# Reading a minibinder interface on a DNA repair methyltransferase

An arginine projects from a helix of the target, methylated-DNA--protein-cysteine methyltransferase, placing a positive charge right beside a phenylalanine ring. The site also takes in another helix and nearby loops carrying both acidic and basic residues. The binder is a helical miniprotein of 67 residues. Every structure and binding outcome here comes from computation, and none from experiment.

Target sequence: MLDSKTTYRSPIGLMTLASDGQHLTGLWLANQAHFAETLADDAVTNDTLQVFIDTKSWLASYFAGHQPSIASLPLAPAGSAFRQAVWQILCEIPYGELVTYGEIAKKLAVTMEKASMSSQAVGGAVGHNPISIIIPCHRVVGASGSLTGYAGGMDAKVGLLTLEGVDMTSVFIPKTAIKKPT

Starting binder sequence: SREEAQRRLLWLIKRIINFLYEMLEIVLESDDDPDSEEVRKAYAAIKAVLERVKKDYEELKEYFRKN

The two are predicted to dock like this:
Amino acid sequence: MLDSKTTYRSPIGLMTLASDGQHLTGLWLANQAHFAETLADDAVTNDTLQVFIDTKSWLASYFAGHQPSIASLPLAPAGSAFRQAVWQILCEIPYGELVTYGEIAKKLAVTMEKASMSSQAVGGAVGHNPISIIIPCHRVVGASGSLTGYAGGMDAKVGLLTLEGVDMTSVFIPKTAIKKPT
Amino acid sequence: SREEAQRRLLWLIKRIINFLYEMLEIVLESDDDPDSEEVRKAYAAIKAVLERVKKDYEELKEYFRKN
Repeated sequence: MLDSKTTYRSPIGLMTLASDGQHLTGLWLANQAHFAETLADDAVTNDTLQVFIDTKSWLASYFAGHQPSIASLPLAPAGSAFRQAVWQILCEIPYGELVTYGEIAKKLAVTMEKASMSSQAVGGAVGHNPISIIIPCHRVVGASGSLTGYAGGMDAKVGLLTLEGVDMTSVFIPKTAIKKPT
Repeated sequence: SREEAQRRLLWLIKRIINFLYEMLEIVLESDDDPDSEEVRKAYAAIKAVLERVKKDYEELKEYFRKN
């Protein structure tokens, strides 16, 4: 199986999808942080790959305001054991619901039998999520509803949360998040 | 080709950047007290290297685009 890629035009911009031939391994928004960091340099375009067809169908349903299940998509995000554990927790966050980095760190500390886990390390793993939207890193917020950090940018995060029906009066954009990182 | 070599180089540097991010995660994961002076010093040292490599990556990418 050859590493493959395709594109998808969404309401929030152009997306690049990646696959190992059988599993979805990447979904990135144009200009997001860590764009395509797990994509093979020799990946070939293949618009007819079944996993891409299924993923594009999922995305169309999602942006139409439905709640398609990710269970039907074969996901294989590449990353360390720590990152994999964080992303598993992200996949459990229900549509339209939020969790904090601290809540994820607390759950992970229990799973790994540690007294505590760094919220900063969790933030790193959340930001390196290679399958945006489907692994729902946009549903993670800071303490008290702070919209800190999203690889796809704050406009995309707000748009996704608004689409999901999140009460946007319960969240805020901190001053540091308004400044674009370089 | 020159263009292929440039693409391969940027790809490899991007992998180095991801590895440095993983090192930061390891530093924070390896101690139950992430606020210890030892953790803060290790984190800062690795972060400084990471920021330098990220800056050099962007500069090299822009150089290749122009030339």

In the starting model, binder helix 1 runs from target Asp41, past the arginine (Arg83) and its neighbour Phe82, to target Gln120 and Ala121. Binder helix 2 also reaches Gln120. Each mutant is made from, and compared with, the baseline: the best design so far.

## The middle of helix 1

Problem: What happens when E22D shortens an acidic side chain on binder helix 1?

Solution: Computed binding goes down sharply. Binder Glu22 lies against target Arg83 and forms a salt bridge with it, whereas the mutant has no reliable placement. Aspartate keeps the charge but is one methylene shorter, so reach probably matters here.

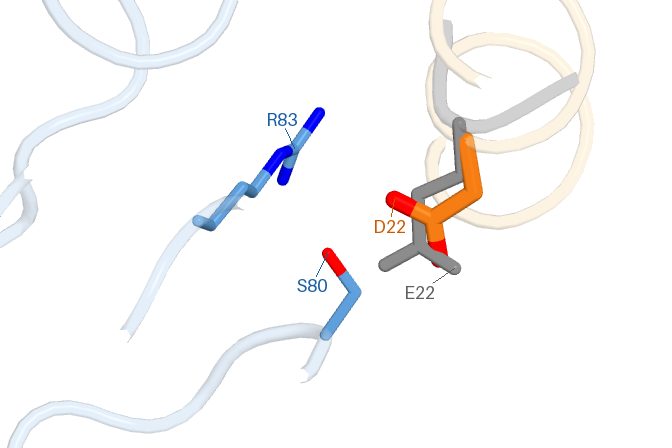
E22D, with the old side chain in gray, the new one in orange, and target Ser80 and Arg83 in blue. Each close-up shows one of several predicted models, with close polar atoms joined by dashes; a bond that most other predictions lack is treated as absent in the text.

Problem: How does Y21E, which trades an aromatic ring on helix 1 for a carboxylate, fare?

Solution: Predicted binding is greatly reduced. Binder Tyr21 rests against target His34 and His128, and with glutamate the complex becomes uncertain. The histidines seem to favor a broad ring surface, which a flexible acid cannot supply.

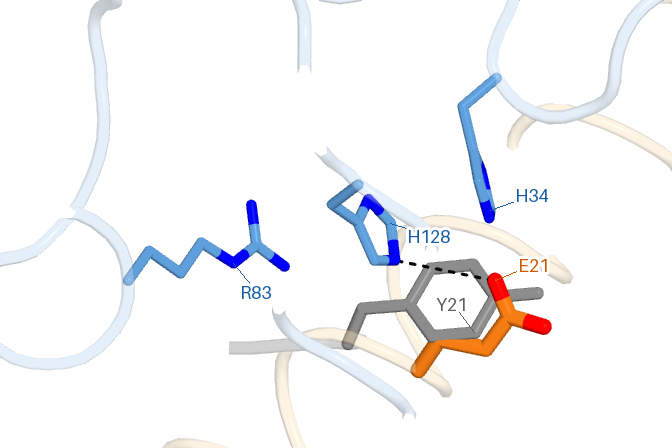
Y21E near target His34, Arg83 and His128.

Problem: N18L replaces a helix 1 amide with a hydrophobic group of similar size. What follows?

Solution: The mutation is predicted to impair binding severely. Binder Asn18 contacts target Glu37 and hydrogen-bonds to Arg83; the leucine mutant finds no convincing fit. Leucine cannot make that bond and is probably a poor neighbour for these charged residues.

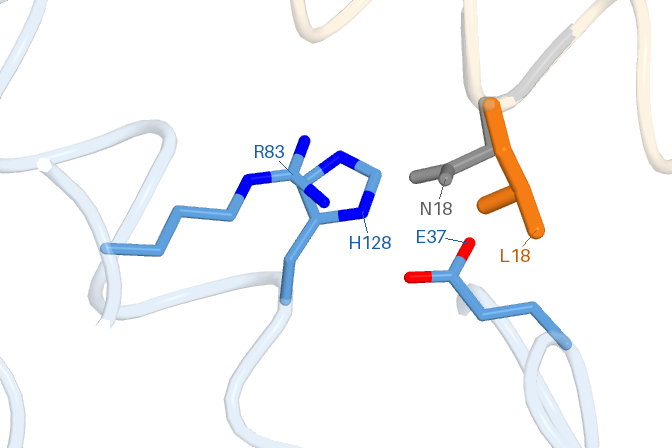
N18L laid onto the earlier design's pose, with target Glu37, Arg83 and His128.

## Around target Gln120 and Arg83

Problem: On helix 2, Y43S removes a ring but retains a hydroxyl group. What is the effect?

Solution: Predicted binding is essentially unchanged, and the baseline stays. Binder Tyr43 touches and hydrogen-bonds to target Gln120, while serine makes no lasting contact. Binder Lys47 gains a hydrogen bond to Gln120, which may make up for the loss.

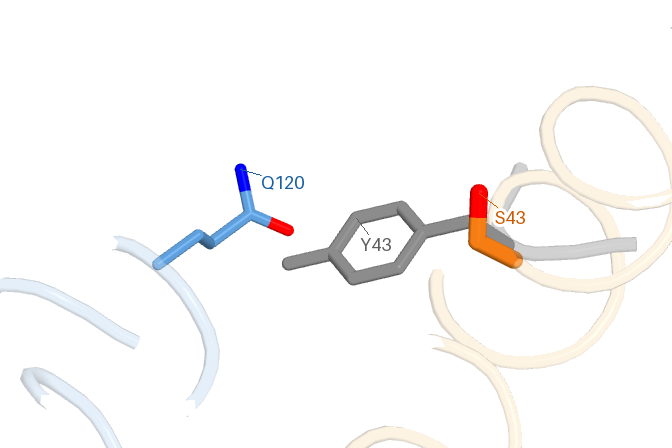
Y43S beside target Gln120.

Problem: Back on helix 1, what does E25Q do by swapping an acid for its amide?

Solution: It causes a large drop in computed binding. Binder Glu25 lies against target Phe82 and forms a salt bridge with Arg83, but the mutant cannot be placed with confidence. Since glutamine has nearly the same shape, the missing charge is the likely cause.

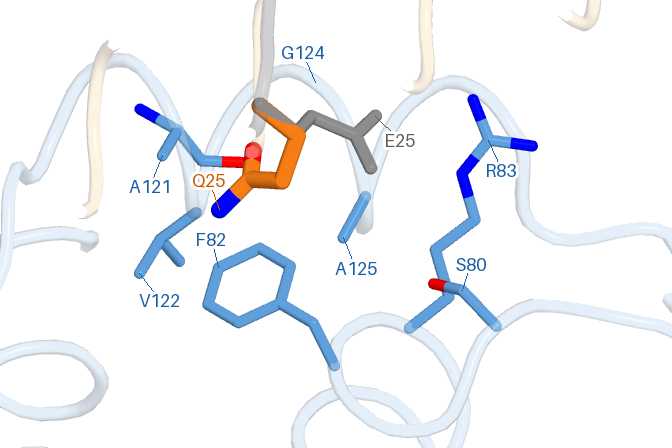
E25Q laid onto the earlier design's pose, with target residues including Phe82, Arg83 and Gly124.

Problem: N18E puts a longer, negatively charged side chain on helix 1. How does the prediction respond?

Solution: Computed binding goes far down. No dependable arrangement replaces the one in which binder Asn18 meets target Glu37 and Arg83. Glutamate might attract the arginine, but it could also repel Glu37. Together with N18L, this suggests a preference for a compact, neutral, polar residue.

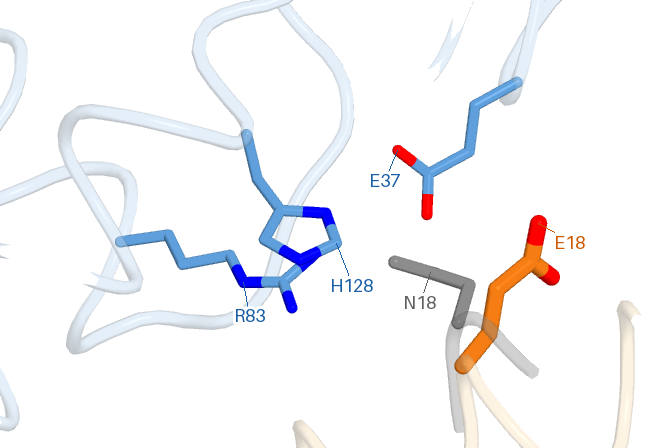
N18E with target Glu37, Arg83 and His128.

Problem: What if Y43Q places a flexible amide on helix 2?

Solution: Predicted binding is reduced. The tyrosine that meets target Gln120 is gone, and the binder's position becomes doubtful. Loss of the ring cannot be the whole reason, because serine is tolerated; the contacts do not explain the difference.

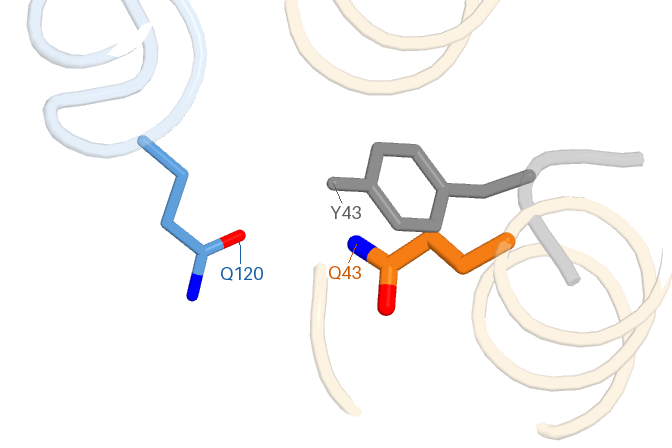
Y43Q next to target Gln120.

## The binder's loop and the early turns of helix 1

Problem: D31S removes a negative charge from the loop after helix 1. Does it matter?

Solution: Computed binding goes up, and D31S joins the baseline. Neither aspartate nor serine keeps in contact with the target, so no direct interaction accounts for the gain. An effect on the loop's shape or local charge is possible.

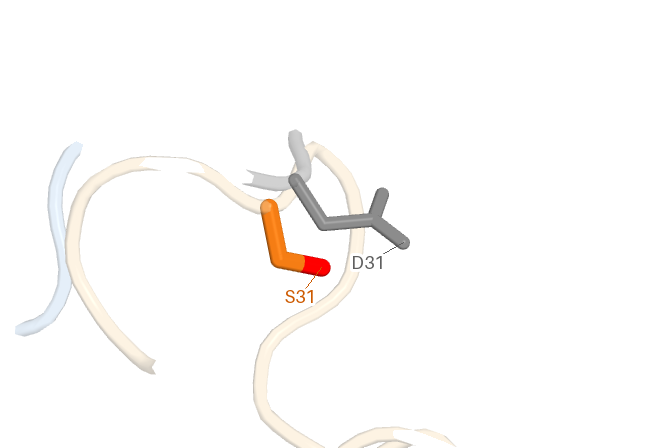
D31S, with no target residue close enough to draw.

Problem: Early in helix 1, W11R exchanges an indole ring for a positively charged group. What results?

Solution: Predicted binding is much reduced. Binder Trp11 hydrogen-bonds to the backbone of target Leu39 and leans on Asp41, while the arginine mutant lacks a well-defined binding mode. Although arginine could in principle pair with Asp41, the rigid ring and its precisely held NH appear to suit this loop better.

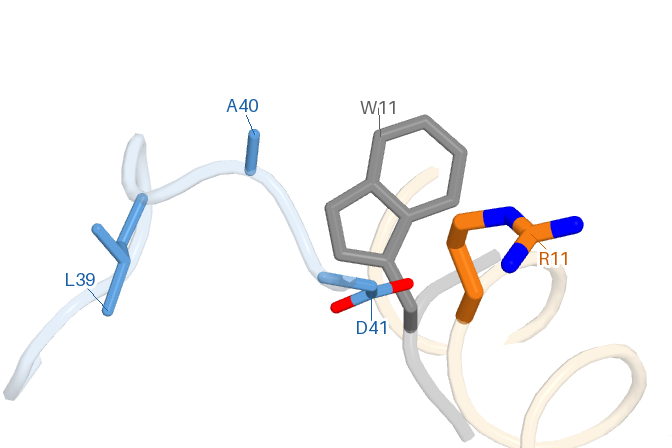
W11R alongside target Leu39, Ala40 and Asp41.

Problem: One turn along, how does K14I, from a long basic residue to a branched hydrophobic one, compare?

Solution: It is predicted to impair binding. In the baseline, binder Lys14 only grazes target Phe35, Ala36 and Glu37. The mutant docks differently, with Ile14 against target Thr162 and Leu163. A new hydrophobic patch may encourage this alternative placement, so fresh contacts need not mean a better design.

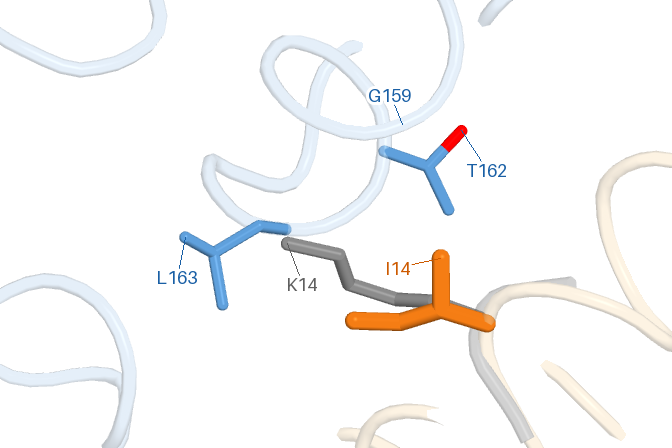
K14I with the old binder laid onto the new pose, near target Gly159, Thr162 and Leu163.

## The far end of helix 1 and the adjoining loop

Problem: What comes of E29D, which shortens an acid at the end of helix 1?

Solution: Computed binding goes down. Like binder Glu29, aspartate touches target Phe82 and makes both a backbone hydrogen bond and a salt bridge with Lys114. These matching contacts leave the loss unexplained, though aspartate's weaker tendency to form helices may contribute.

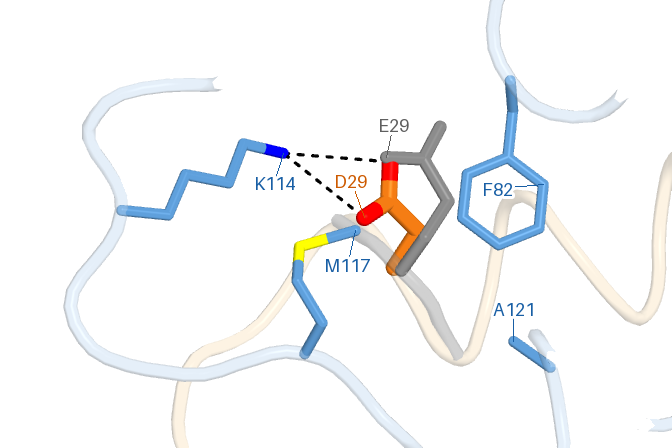
E29D with target Phe82, Lys114, Met117 and Ala121.

Problem: E25W installs a large aromatic side chain on helix 1. Which way does the prediction move?

Solution: Predicted binding falls steeply. Binder Glu25 sits against target Arg83 and pairs with its charge, whereas tryptophan yields no trustworthy complex. As with E25Q, losing the salt bridge is a plausible cause, and the added bulk may also crowd the site.

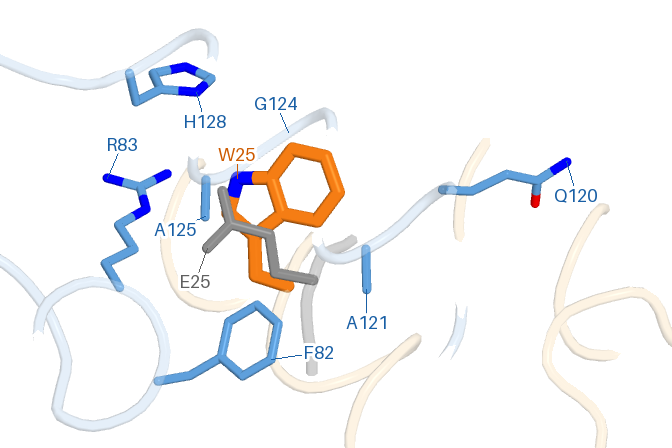
E25W among target residues including Phe82, Arg83, Gly124 and His128.

Problem: L28I moves the branch point of a hydrophobic side chain on helix 1. What is the outcome?

Solution: Computed binding goes down by a wide margin. Binder Leu28 nestles against target Gln120 and Ala121, but with isoleucine the docking is uncertain. These side chains are isomers, which points to shape: branching next to the backbone may spoil the fit.

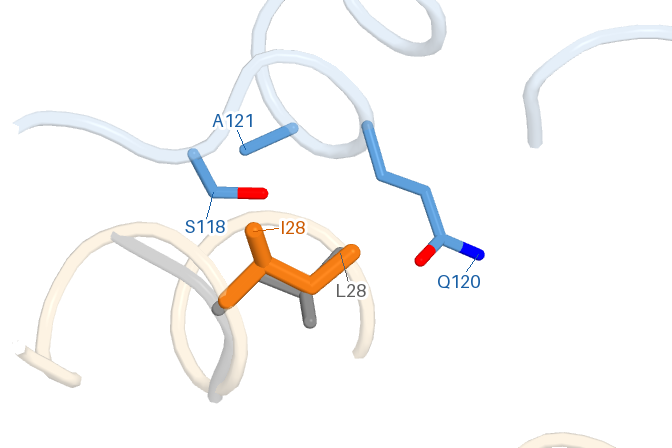
L28I laid onto the earlier design's pose, with target Ser118, Gln120 and Ala121.

Problem: How does a smaller, more polar residue do at the same position, in L28T?

Solution: This mutation is predicted to impair binding heavily. Leucine's packing against target Gln120 and Ala121 gives way to an unresolved placement. Threonine offers less hydrophobic surface and, like isoleucine, branches at its beta carbon, consistent with a need for leucine's shape.

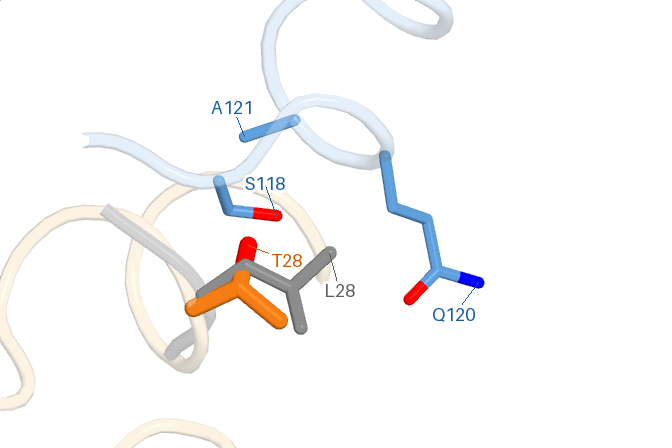
L28T facing target Ser118, Gln120 and Ala121.

Problem: I26E turns a hydrophobic residue on helix 1 into an acid. What changes?

Solution: Predicted binding is greatly improved, and I26E is carried forward with D31S. Neither residue at position 26 holds a steady contact with the target. Elsewhere, however, binder Glu22 gains a hydrogen bond to the backbone of target Ser80, and binder Glu29 now touches target Met117. The benefit seems indirect, perhaps because glutamate lets the helix settle more closely onto the site.

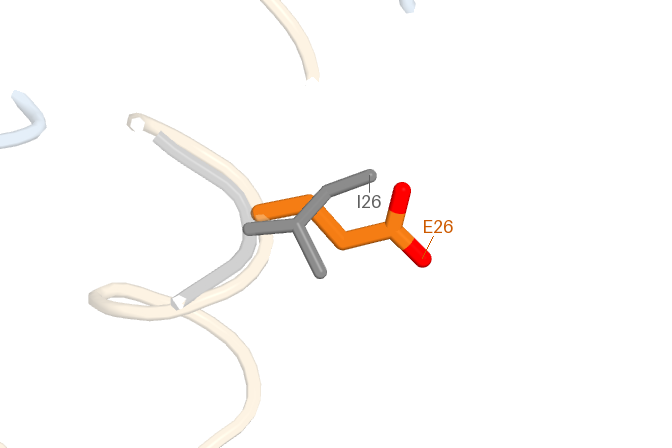
I26E, with no target residue near enough to be shown.

Problem: What happens when E29A trims the acid at the end of helix 1 to a methyl group?

Solution: Computed binding goes up, so E29A enters the baseline. The salt bridge to target Lys114 disappears, but alanine keeps the backbone hydrogen bond to that residue and the packing against target Phe82 and Met117. The charge pair thus appears dispensable. Alanine favors helices and aspartate does not, which could explain both results at this position.

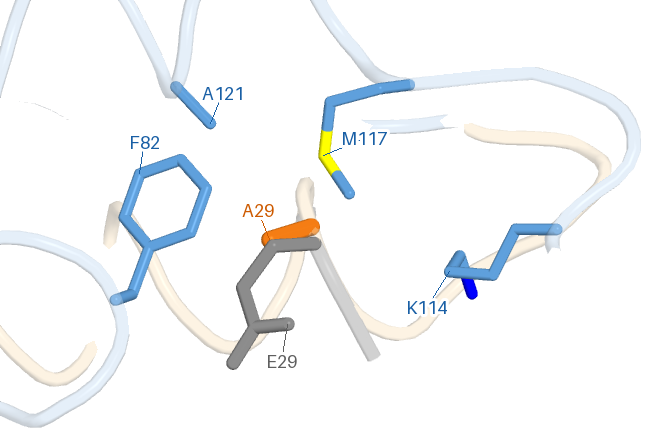
E29A near target Phe82, Lys114, Met117 and Ala121.

Problem: In the binder's loop, D32L substitutes a hydrophobic residue for an acid. How does it fare?

Solution: Predicted binding stays about level, and the mutation is not kept. Binder Asp32 merely brushes target Lys114 and Ser116, and leucine forms no persistent contact. This position seems to contribute little with either side chain.

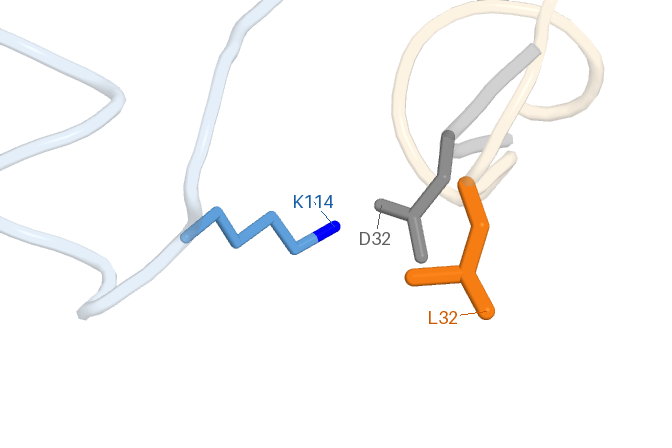
D32L beside target Lys114.

Problem: E25D keeps a negative charge on helix 1 but draws it closer to the backbone. What is the effect?

Solution: Predicted binding is reduced. Aspartate retains the contact with target Phe82 and the salt bridge to Arg83, but loses glutamate's packing against Arg83 and Gly124. A new contact between binder Pro34 and target Ser118 does not make up the difference. With E25Q and E25W, this suggests that charge secures the placement while glutamate's length adds useful packing.

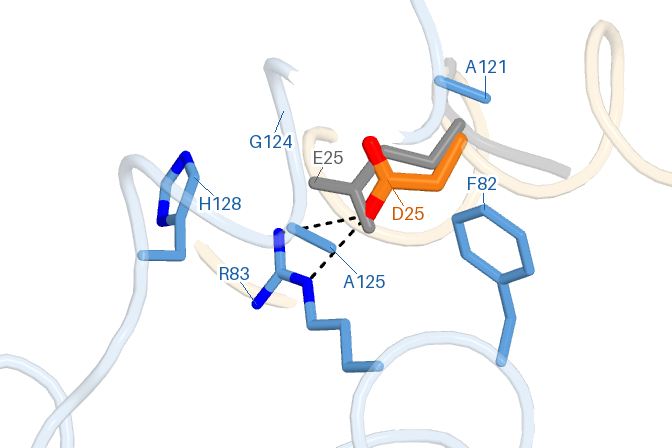
E25D with target residues including Phe82, Arg83 and Gly124.

## The whole interface

The best design is D31S/I26E/E29A. Its predicted binding is greatly improved over the start, and its interface is modelled with confidence.

Final binder sequence: SREEAQRRLLWLIKRIINFLYEMLEEVLASSDDPDSEEVRKAYAAIKAVLERVKKDYEELKEYFRKN

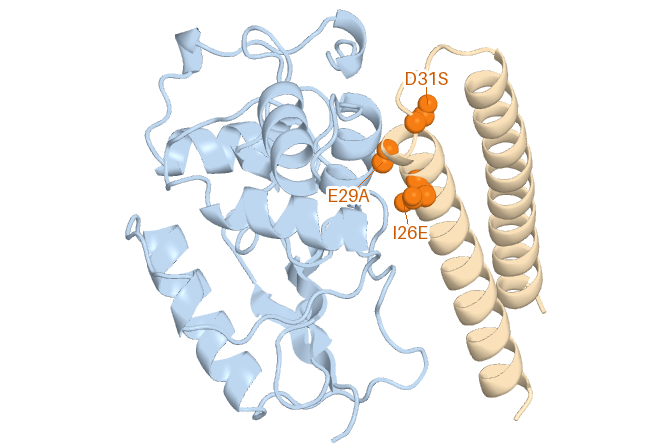
The final complex, with the target in pale blue, the binder in pale orange and the side chains of D31S/I26E/E29A as orange spheres.

The predictions favor a binder that meets target Arg83 with glutamates at positions 22 and 25 and a small neutral amide at 18. Around this polar centre, they favor binder Tyr21 against target His34 and His128, binder Trp11 along target Leu39 to Asp41, and binder Leu28 against target Gln120 and Ala121. Binder Arg8 adds a salt bridge to target Asp41, though no mutant tests its worth.

At the edge, alanine at binder position 29 suits target Phe82 and Met117, while binder Glu26 and Ser31 improve predicted binding without steady contacts of their own. Binder position 43 tolerates serine but does less well with glutamine, and position 32 accepts aspartate or leucine.

The predictions argue against shortening the glutamates that face Arg83, removing the charge at 25, or putting leucine or glutamate at 18. They also disfavor charged replacements for the rings at 11 and 21, beta-branched residues at 28, aspartate at 29 and isoleucine at 14.